Mutating a nanobody against a HAD hydrolase-like protein

The target is a HAD hydrolase-like protein from Pseudomonadaceae.

Target sequence: MTTTIIFDAFGTLLEIKNRRSPYLKILREGRRQGRRPQADDSYQLMTQSLGLQEAADYFGIELSPELLQHAERSLEEELANISAFPDALEAVALLQGAGLRLGVCSNLAQPYGSSIRHLFPDLDAYGFSFEIGFVKPEPMIYQATCALLGVQPNCGLGGQDRVVMIGDSQRCDRDGPRAVGIMGFHLQGSGHQGITNLVDFAHSVLAETTSI

Starting nanobody, numbered sequentially along the chain: EVQLVESGGGVVQPGRSLRLSCAASGFTISDSSMHWVRQAPGKGLEWIGNIQNSGGTQYNPSLKSLVTISRDDSTNTLYLQMNSLRAEDTAIYYCARGGHSPSEKLQYGGGFGSWGKGTLVTVSS

Here is the predicted structure of the unmutated complex.
């Protein structure tokens, strides 16, 4: 039996301290130019490969060189403020050391993908919404992520392989995966019952894989 | 209205090649990621791969050497080239639009309007 672990990224493996919101700066300029905000603006940013200039072009927003430079600087600062949680680093090292296959499934805009790859460089696959073209909890993002990992989403009832997912969103990281046959778990903050850190989660997974 | 119409399926002998087409209307295919998925008899959906708005491609690793996804922006058409076909490649093949939500209330559905009706490929001697 092989076990595959899929992690949510932001809020689970890593965090952004002191957000700068560079894409909001673009959208705010669009409003100044008379563009009405659309309900799916964030969805488009997360399901297409759009840097700041490409996002402005997609939305029909004219950027002065000064505004673009300001937004790019804000993006650079925000990317520099991304750090891994210490328990995530330890948990990933434990699971990799035990030979488990690991991946990420994340809703994010294009520039943030490199930070995940930099902080967690040796994962078996990276399921990024801006590359796959769907967001969690849409079924296809989980199916594509599993395909990239070389596994099929299955509850593992009577099967030889199981796929487990954990993240800080009950809807996207527990319920969504469960709908497609992935064992979804909700990572809760300290002071709650249930899974509150990734090291304990990793030990629980390893204890199950060593049982006969 | 957004429409995706697959074509090019049929009966093909093992070892042969086949090219599927997906004609898109109601949107410009280069503004979205475009996908191929398939469903073999009695099986779940299997993601084949995509072509991103940037032109980059991403493939299911188990199929990567056998398939190529491309598009023709002038005809608004998506293609799936399949080589060295095997009996296990028998399936209904669908194209799908990613990177689009019809509305905030339909965001979770991915929408049936984002998928074609499929084209059947039967690999049989």
């Amino acid at each position: 039996m092989t076990t595959t672990i899929i992690f949510d990224a932001f809020g689970t493996l890593l965090e952004i301290k002191n957000r700068r919101s560079p894409y909001l700066k673009i959208l705010r300029e669009g409003r100044r130019q008379g563009r009405r905000p659309q309900a799916d603006d964030s969805y488009q940013l997360m399901t297409q490969s759009l840097g700041l200039q490409e996002a402005a072009d997609y939305f029909g927003i004219e950027l002065s060189p000064e505004l673009l430079q300001h937004a790019e600087r804000s993006l650079e600062e925000e990317l520099a403020n991304i750090s891994a949680f210490p328990d995530a680093l330890e948990a990933v090292a434990l699971l990799q050391g035990a030979g488990l296959r690991l991946g990420v499934c994340s809703n994010l805009a294009q520039p943030y993908g490199s930070s995940i790859r930099h902080l967690f460089p040796d994962l078996d696959a990276y399921g990024f919404s801006f590359e796959i073209g769907f967001v969690k909890p849409e079924p296809m993002i989980y199916q594509a992520t599993c395909a990239l990992l070389g596994v099929q989403p299955n509850c593992g009832l009577g099967g030889q392989d199981r796929v487990v997912m954990i993240g800080d969103s009950q809807r996207c990281d527990r319920d969504g995966p469960r709908a497609v046959g992935i064992m979804g778990f909700h990572l809760q903050g300290s002071g709650h019952q249930g899974i509150t850190n990734l090291v304990d989660f990793a030990h629980s997974v390893l204890a199950e894989t060593t049982s006969i | 209205e957004v429409q995706l119409v697959e074509s090019g399926g049929g009966v093909v002998q093992p070892g042969r090649s086949l090219r599927l087409s997906c004609a898109a209307s109601g949107f410009t295919i280069s503004d979205s990621s475009m996908h191929w998925v398939r469903q073999a008899p009695g099986k779940g959906l299997e993601w084949i791969g995509n072509i991103q708005n940037s032109g980059g491609t991403q493939y299911n690793p188990s199929l990567k050497s056998l398939v190529t996804i491309s598009r023709d922006d002038s005809t608004n058409t998506l293609y799936l080239q399949m080589n060295s076909l095997r009996a296990e490649d028998t399936a209904i093949y669908y194209c799908a639009r990613g990177g689009h939500s019809p509305s905030e209330k339909l965001q979770y559905g991915g929408g049936f309007g984002s998928w074609g009706k499929g084209t059947l490929v039967t690999v049989s001697s």

All structures and outcomes here are computed from models of the binding interface, not measured.

1. Problem: The binder's Gln52, in CDR2, rests against target Glu131, while Gly56 in the same loop has no lasting contact. Does Gln52→Leu + Gly56→Thr undermine what the parent, the best design so far, already does well? Solution: Yes, predicted binding suffers badly, and the parent stays. The candidate cannot be placed reliably on the target. Leucine may be a poor neighbour for a charged glutamate, or the loop may need glycine's flexibility, but the two effects cannot be separated.

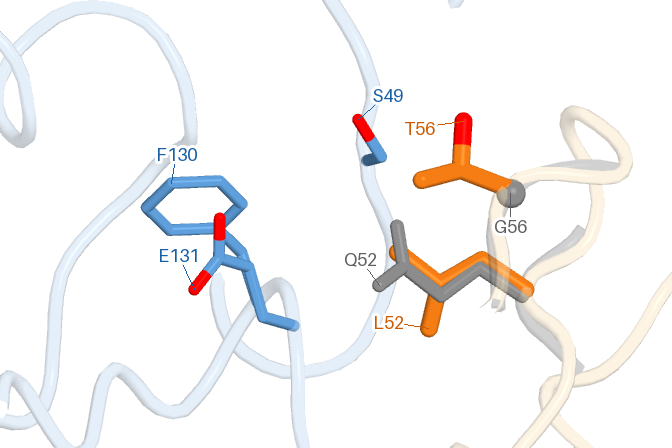
Gln52→Leu + Gly56→Thr near target Ser49, Phe130 and Glu131, with old side chains gray, new ones orange and target residues blue. Each close-up shows one of several predicted models, with close polar atoms joined by dashes; the text follows the consensus of the predictions, so the two can differ.

2. Problem: The binder's Gln58, in CDR2, hydrogen-bonds to target Glu131. Does Gln58→Asp improve complementarity at the interface? Solution: No, modelled binding worsens sharply, and the mutation is dropped. No dependable arrangement of the complex emerges. Aspartate is shorter than glutamine and lacks its amide donor, so it probably gives up the hydrogen bond while bringing a negative charge toward the glutamate.

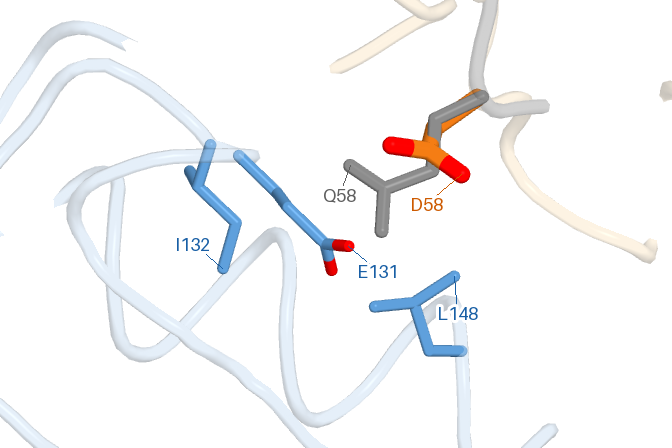
Gln58→Asp with target Glu131, Ile132 and Leu148.

3. Problem: The binder's Ser101, in CDR3, grazes target Asp40, Tyr43 and Gln44. Is the nanobody a worse binder after Ser101→His? Solution: No, it is predicted to bind about the same, so the parent remains. Histidine only brushes target Asp40, which suggests that the ring finds room here but no useful partner.

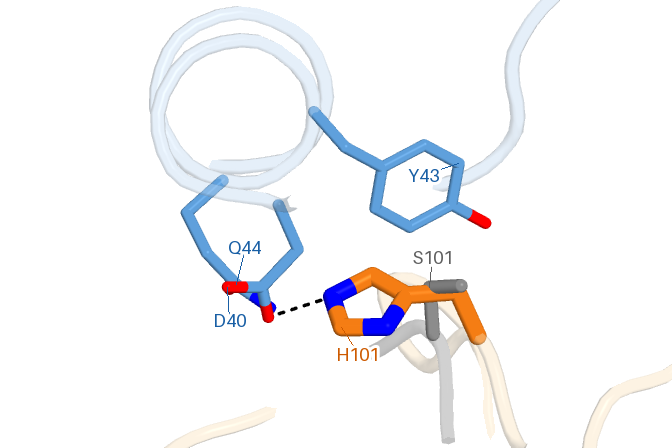
Ser101→His with target Asp40, Tyr43 and Gln44.

4. Problem: The binder's Asp31, in CDR1, lies just within reach of target Gln48 and Tyr58. Is Asp31→Glu predicted to strengthen or weaken binding? Solution: Neither; predicted binding stays about level, and the mutation is not kept. Glutamate skims target Gln48, and elsewhere the binder's Pro102 settles against target Tyr43. Lengthening a loosely engaged side chain without altering its charge probably changes too little to matter.

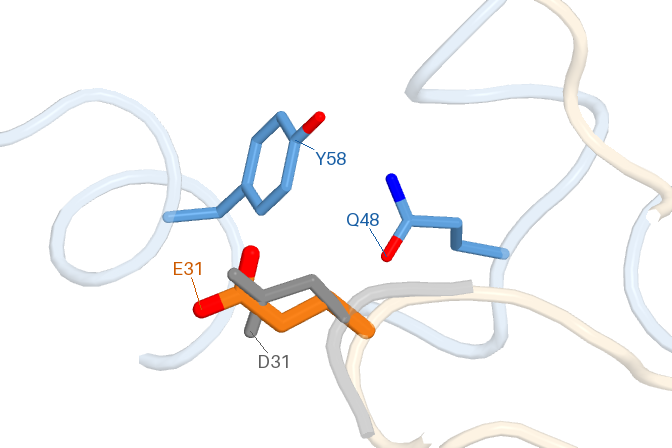
Asp31→Glu with target Gln48 and Tyr58.

5. Problem: The parent still has Ser101, in light contact with target Asp40, Tyr43 and Gln44. Does Ser101→Thr undermine what the parent does well? Solution: No, the candidate keeps pace in the prediction, though it does not replace the parent. Threonine makes only glancing contact with target Tyr43. It retains the hydroxyl, and its extra methyl group apparently buries little surface.

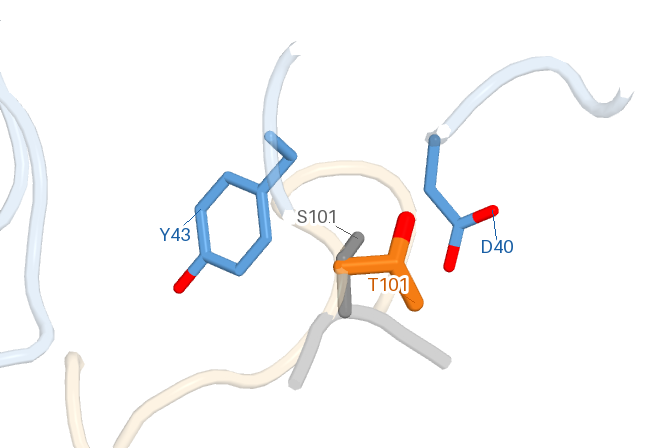
Ser101→Thr with target Asp40 and Tyr43.

6. Problem: In the binder's CDR3, Ser101 grazes target Asp40, Tyr43 and Gln44, and Gly110 brushes target Glu138. Does Ser101→Ile + Gly110→Arg improve complementarity? Solution: No, computed binding is essentially unchanged, and neither mutation is kept. Isoleucine packs against target Tyr43, as suits a hydrophobic side chain beside an aromatic ring, but arginine finds no stable partner. The mutations may each matter little, or they may offset one another.

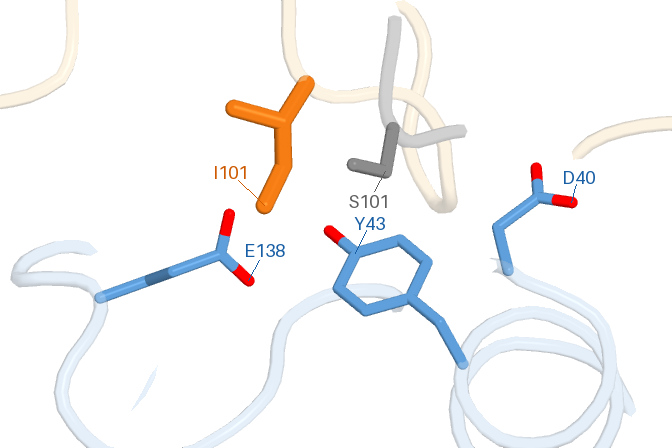
Ser101→Ile with target Asp40, Tyr43 and Glu138.

7. Problem: The binder's Gly110 sits at the edge of contact with target Glu138. Is the nanobody a worse binder after Gly110→Glu? Solution: No, it is predicted to bind better, and this candidate becomes the parent. Glu110 has no persistent contact with the target, and the binder's framework Trp47 loses its packing against target Met140. The contacts do not explain the gain; an indirect effect on the shape of CDR3 is one possibility.

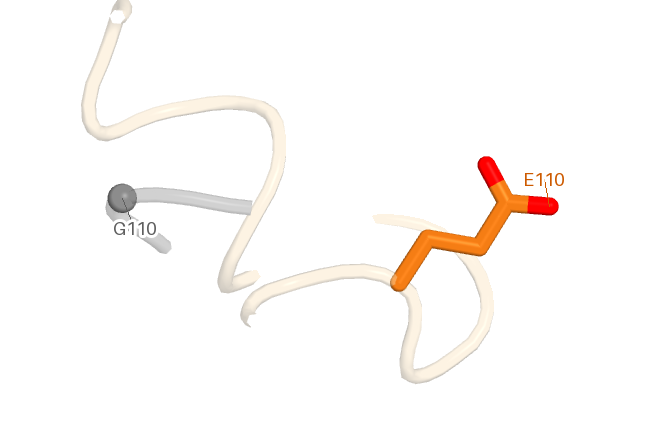
Gly110→Glu, with the old binder laid onto the new pose and no target residue close enough to draw.

8. Problem: The binder's His35, in CDR1, hydrogen-bonds to the backbone of target Ile132 and lies against both that residue and Phe134. Ser103, in CDR3, has no regular partner. Is His35→Val + Ser103→Arg predicted to strengthen or weaken binding? Solution: It is predicted to strengthen it, and both mutations carry forward. Val35 retains only the packing on target Phe134, and Arg103 makes no lasting contact. Elsewhere, binder Trp47 regains target Met140, and binder Pro61 meets target Ala147. A compact nonpolar side chain may suit this hydrophobic patch and let the framework settle closer, though neither mutation can be credited alone.

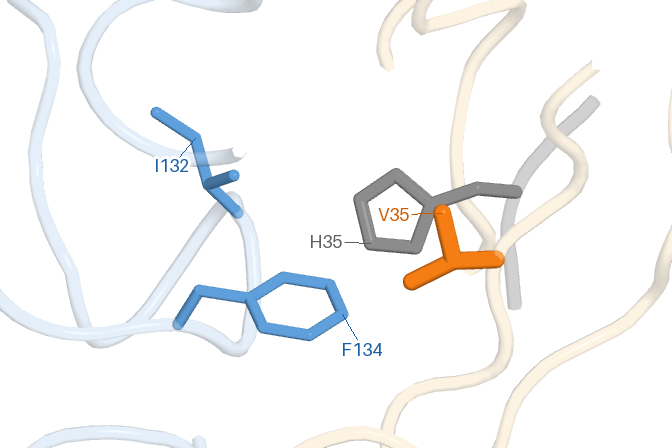
His35→Val with target Ile132 and Phe134.

9. Problem: The binder's Asn53, in CDR2, hydrogen-bonds to the backbone of target Ser49. Does Asn53→Arg undermine what the parent does well? Solution: Yes, predicted binding is far weaker, and the parent stands. The hydrogen bond disappears, and arginine merely skims target Gln48, Leu50 and Tyr58. A new bond from the backbone of binder Leu45 to target Gln143 does not compensate. The short amide probably fits the distance to the target backbone, which arginine would overshoot.

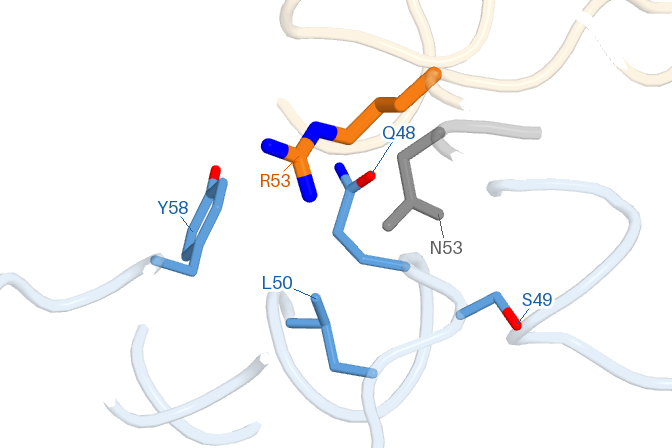
Asn53→Arg with target Gln48, Ser49, Leu50 and Tyr58.

10. Problem: The binder's Ser33, in CDR1, lightly touches target Thr47, Glu131, Ile132 and Gly133. Its Asn50, in CDR2, hydrogen-bonds to the backbone of target Glu131 and leans on Ile132. Does Ser33→Tyr + Asn50→His improve complementarity? Solution: No, modelled binding worsens greatly, and both mutations are discarded. The candidate's placement is too uncertain to read contacts from. The rings may crowd this closely approached stretch of the target, and the asparagine's hydrogen bond may be lost, but either mutation could be responsible.

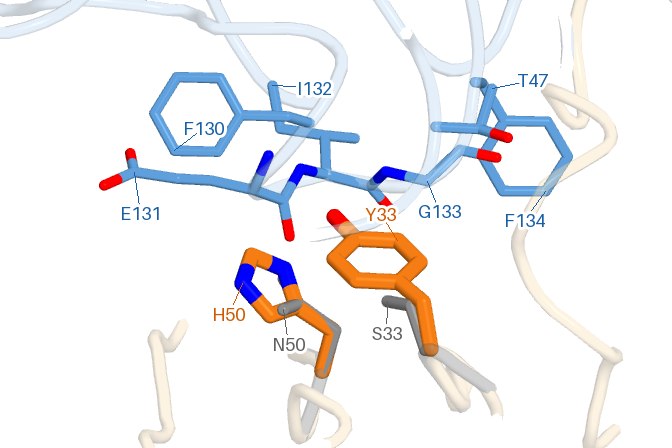
Ser33→Tyr + Asn50→His laid onto the earlier design's pose, with target Thr47 and Phe130 through Phe134.

11. Problem: The backbone of the binder's Gly99, in CDR3, hydrogen-bonds to target Gln44 and to the backbone of target Gly133. Is the nanobody a worse binder after Gly99→Arg? Solution: Yes, it is expected to bind much worse, so glycine stays. Those bonds give way to one between the arginine's backbone and target Tyr43. Having no side chain probably lets glycine bring the two main chains together in a way that arginine cannot.

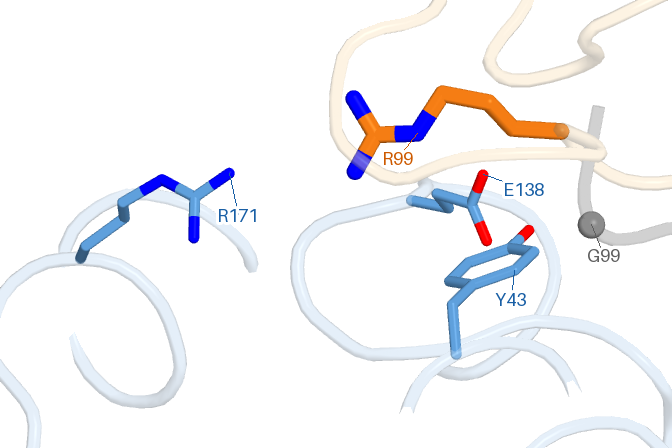
Gly99→Arg with target Tyr43, Glu138 and Arg171, the old binder laid onto the new pose.

12. Problem: The binder's Ser33 still makes only faint contact with target Thr47, Glu131, Ile132 and Gly133. Is Ser33→Thr predicted to strengthen or weaken binding? Solution: It is predicted to strengthen it, and the mutation joins the parent. Thr33 packs against target Gly133, and its backbone hydrogen-bonds to target Gln48. The added methyl group plausibly fills a small gap over the glycine, while the branched side chain may steady the binder's backbone.

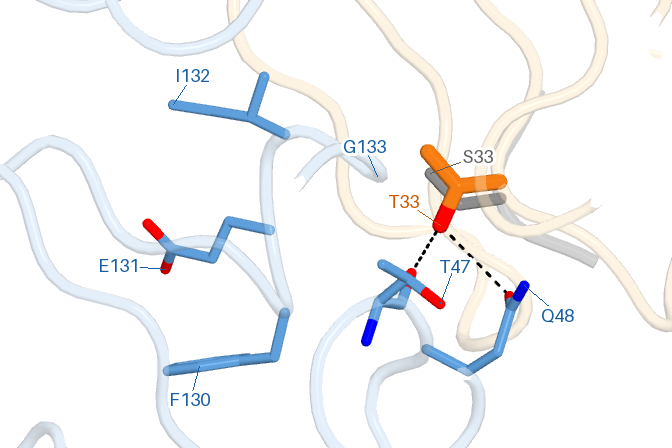
Ser33→Thr with target Thr47, Gln48 and Phe130 through Gly133.

13. Problem: The binder's Val35 rests on target Phe134. Does Val35→Ala undermine what the parent does well? Solution: Yes, computed binding weakens, and valine is retained. Alanine scarcely reaches the aromatic ring. This single mutation suggests that valine's nonpolar bulk does useful work, and that shrinking the side chain further leaves a gap.

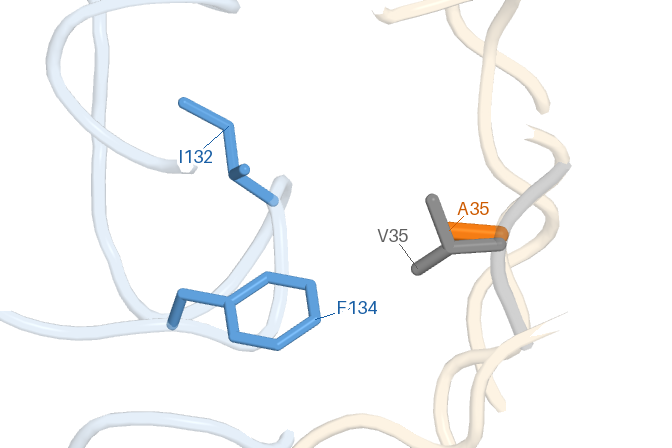
Val35→Ala with target Ile132 and Phe134.

14. Problem: In the current parent, Glu110 grazes target Glu138 and Pro139. Does Glu110→Asn improve complementarity? Solution: No, predicted binding is about the same, and glutamate stays. Asparagine holds no consistent contact with the target. Because a neutral amide serves about as well, the earlier gain at this position probably does not depend on negative charge.

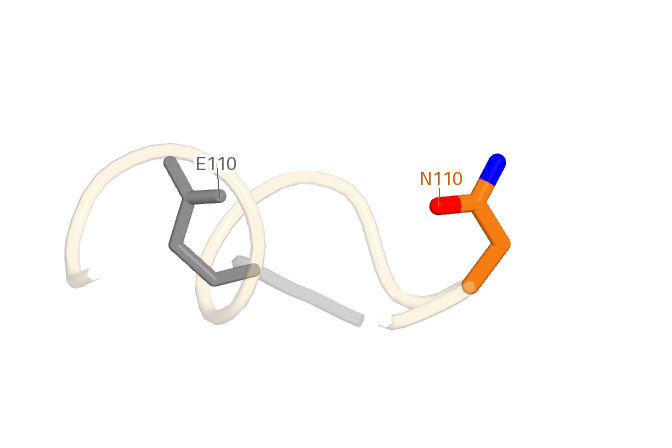
Glu110→Asn, with the old binder laid onto the new pose and no target residue near enough to show.

15. Problem: The binder's Pro102, in CDR3, has no sustained contact with the target. Is the nanobody a worse binder after Pro102→Asn? Solution: No, it is modelled to bind about as well, and the parent is kept. Asparagine likewise finds no partner, which suggests that the interface relies little on proline's ring or its rigidity here.

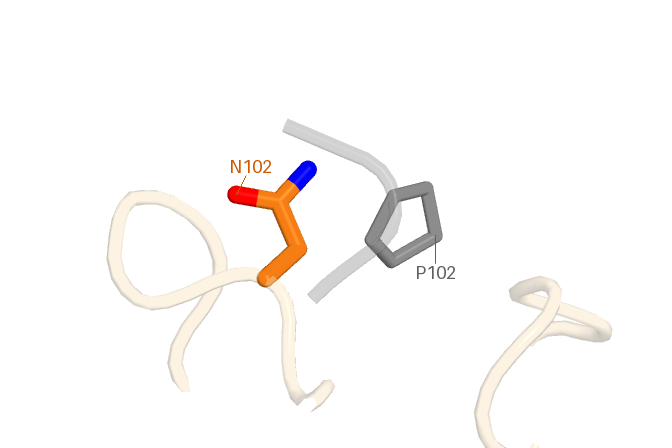
Pro102→Asn, with the old binder laid onto the new pose and no target residue close enough to appear.

The best design overall is candidate 12, which carries Ser33→Thr + His35→Val + Ser103→Arg + Gly110→Glu. It is predicted to bind far better than the starting nanobody, with moderate confidence in the modelled interface.

Final sequence: EVQLVESGGGVVQPGRSLRLSCAASGFTISDSTMVWVRQAPGKGLEWIGNIQNSGGTQYNPSLKSLVTISRDDSTNTLYLQMNSLRAEDTAIYYCARGGHSPREKLQYGEGFGSWGKGTLVTVSS

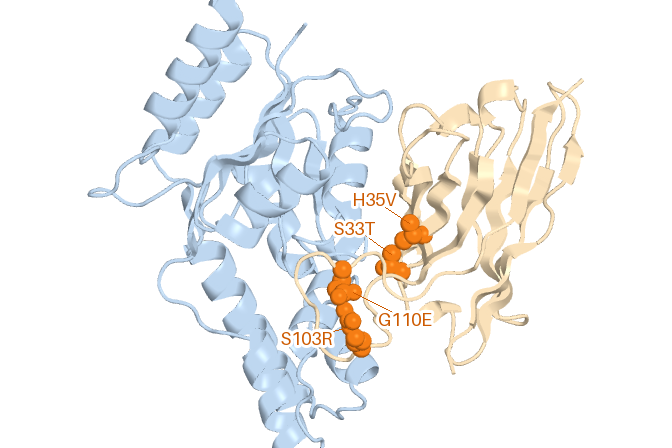
The whole final complex, with the target pale blue, the binder pale orange and the side chains that differ from the start as orange spheres.

The predictions favor a binder that fits closely around target Glu131 through Phe134 with compact residues. Threonine at binder position 33 covers target Gly133, valine at 35 reaches target Phe134 better than alanine does, and glycine at 99 allows a bond between the main chains. In CDR2 they favor keeping the neutral amides: Asn50, Gln52 and Gln58 around target Glu131, and Asn53 at the backbone of target Ser49. The evidence is most direct for positions 53 and 58, each mutated alone.

The modelled interface also uses the binder's framework, where Val37, Trp47, Asn60 and Pro61 cover a hydrophobic helix face made of target Met140, Ala144, Ala147 and Leu148. In CDR3, Leu106 lies against target Tyr43 and Glu138. Largely nonpolar side chains appear to suit these sites, although no candidate tests them. At binder position 110, glutamate is favored over glycine and asparagine does about as well, for reasons the contacts leave open. Arg103 has no demonstrated benefit of its own, and the mutations tried at 31, 101 and 102 make little difference.

The predictions argue against aspartate at binder position 58, beside target Glu131, and against arginine at 53 or 99, where the binder meets the target's backbone. They also disfavor the pairs Gln52→Leu + Gly56→Thr and Ser33→Tyr + Asn50→His. What they favor at the center of this interface is a modest adjustment of size that leaves the hydrogen bonds of CDR2 and Gly99 in place.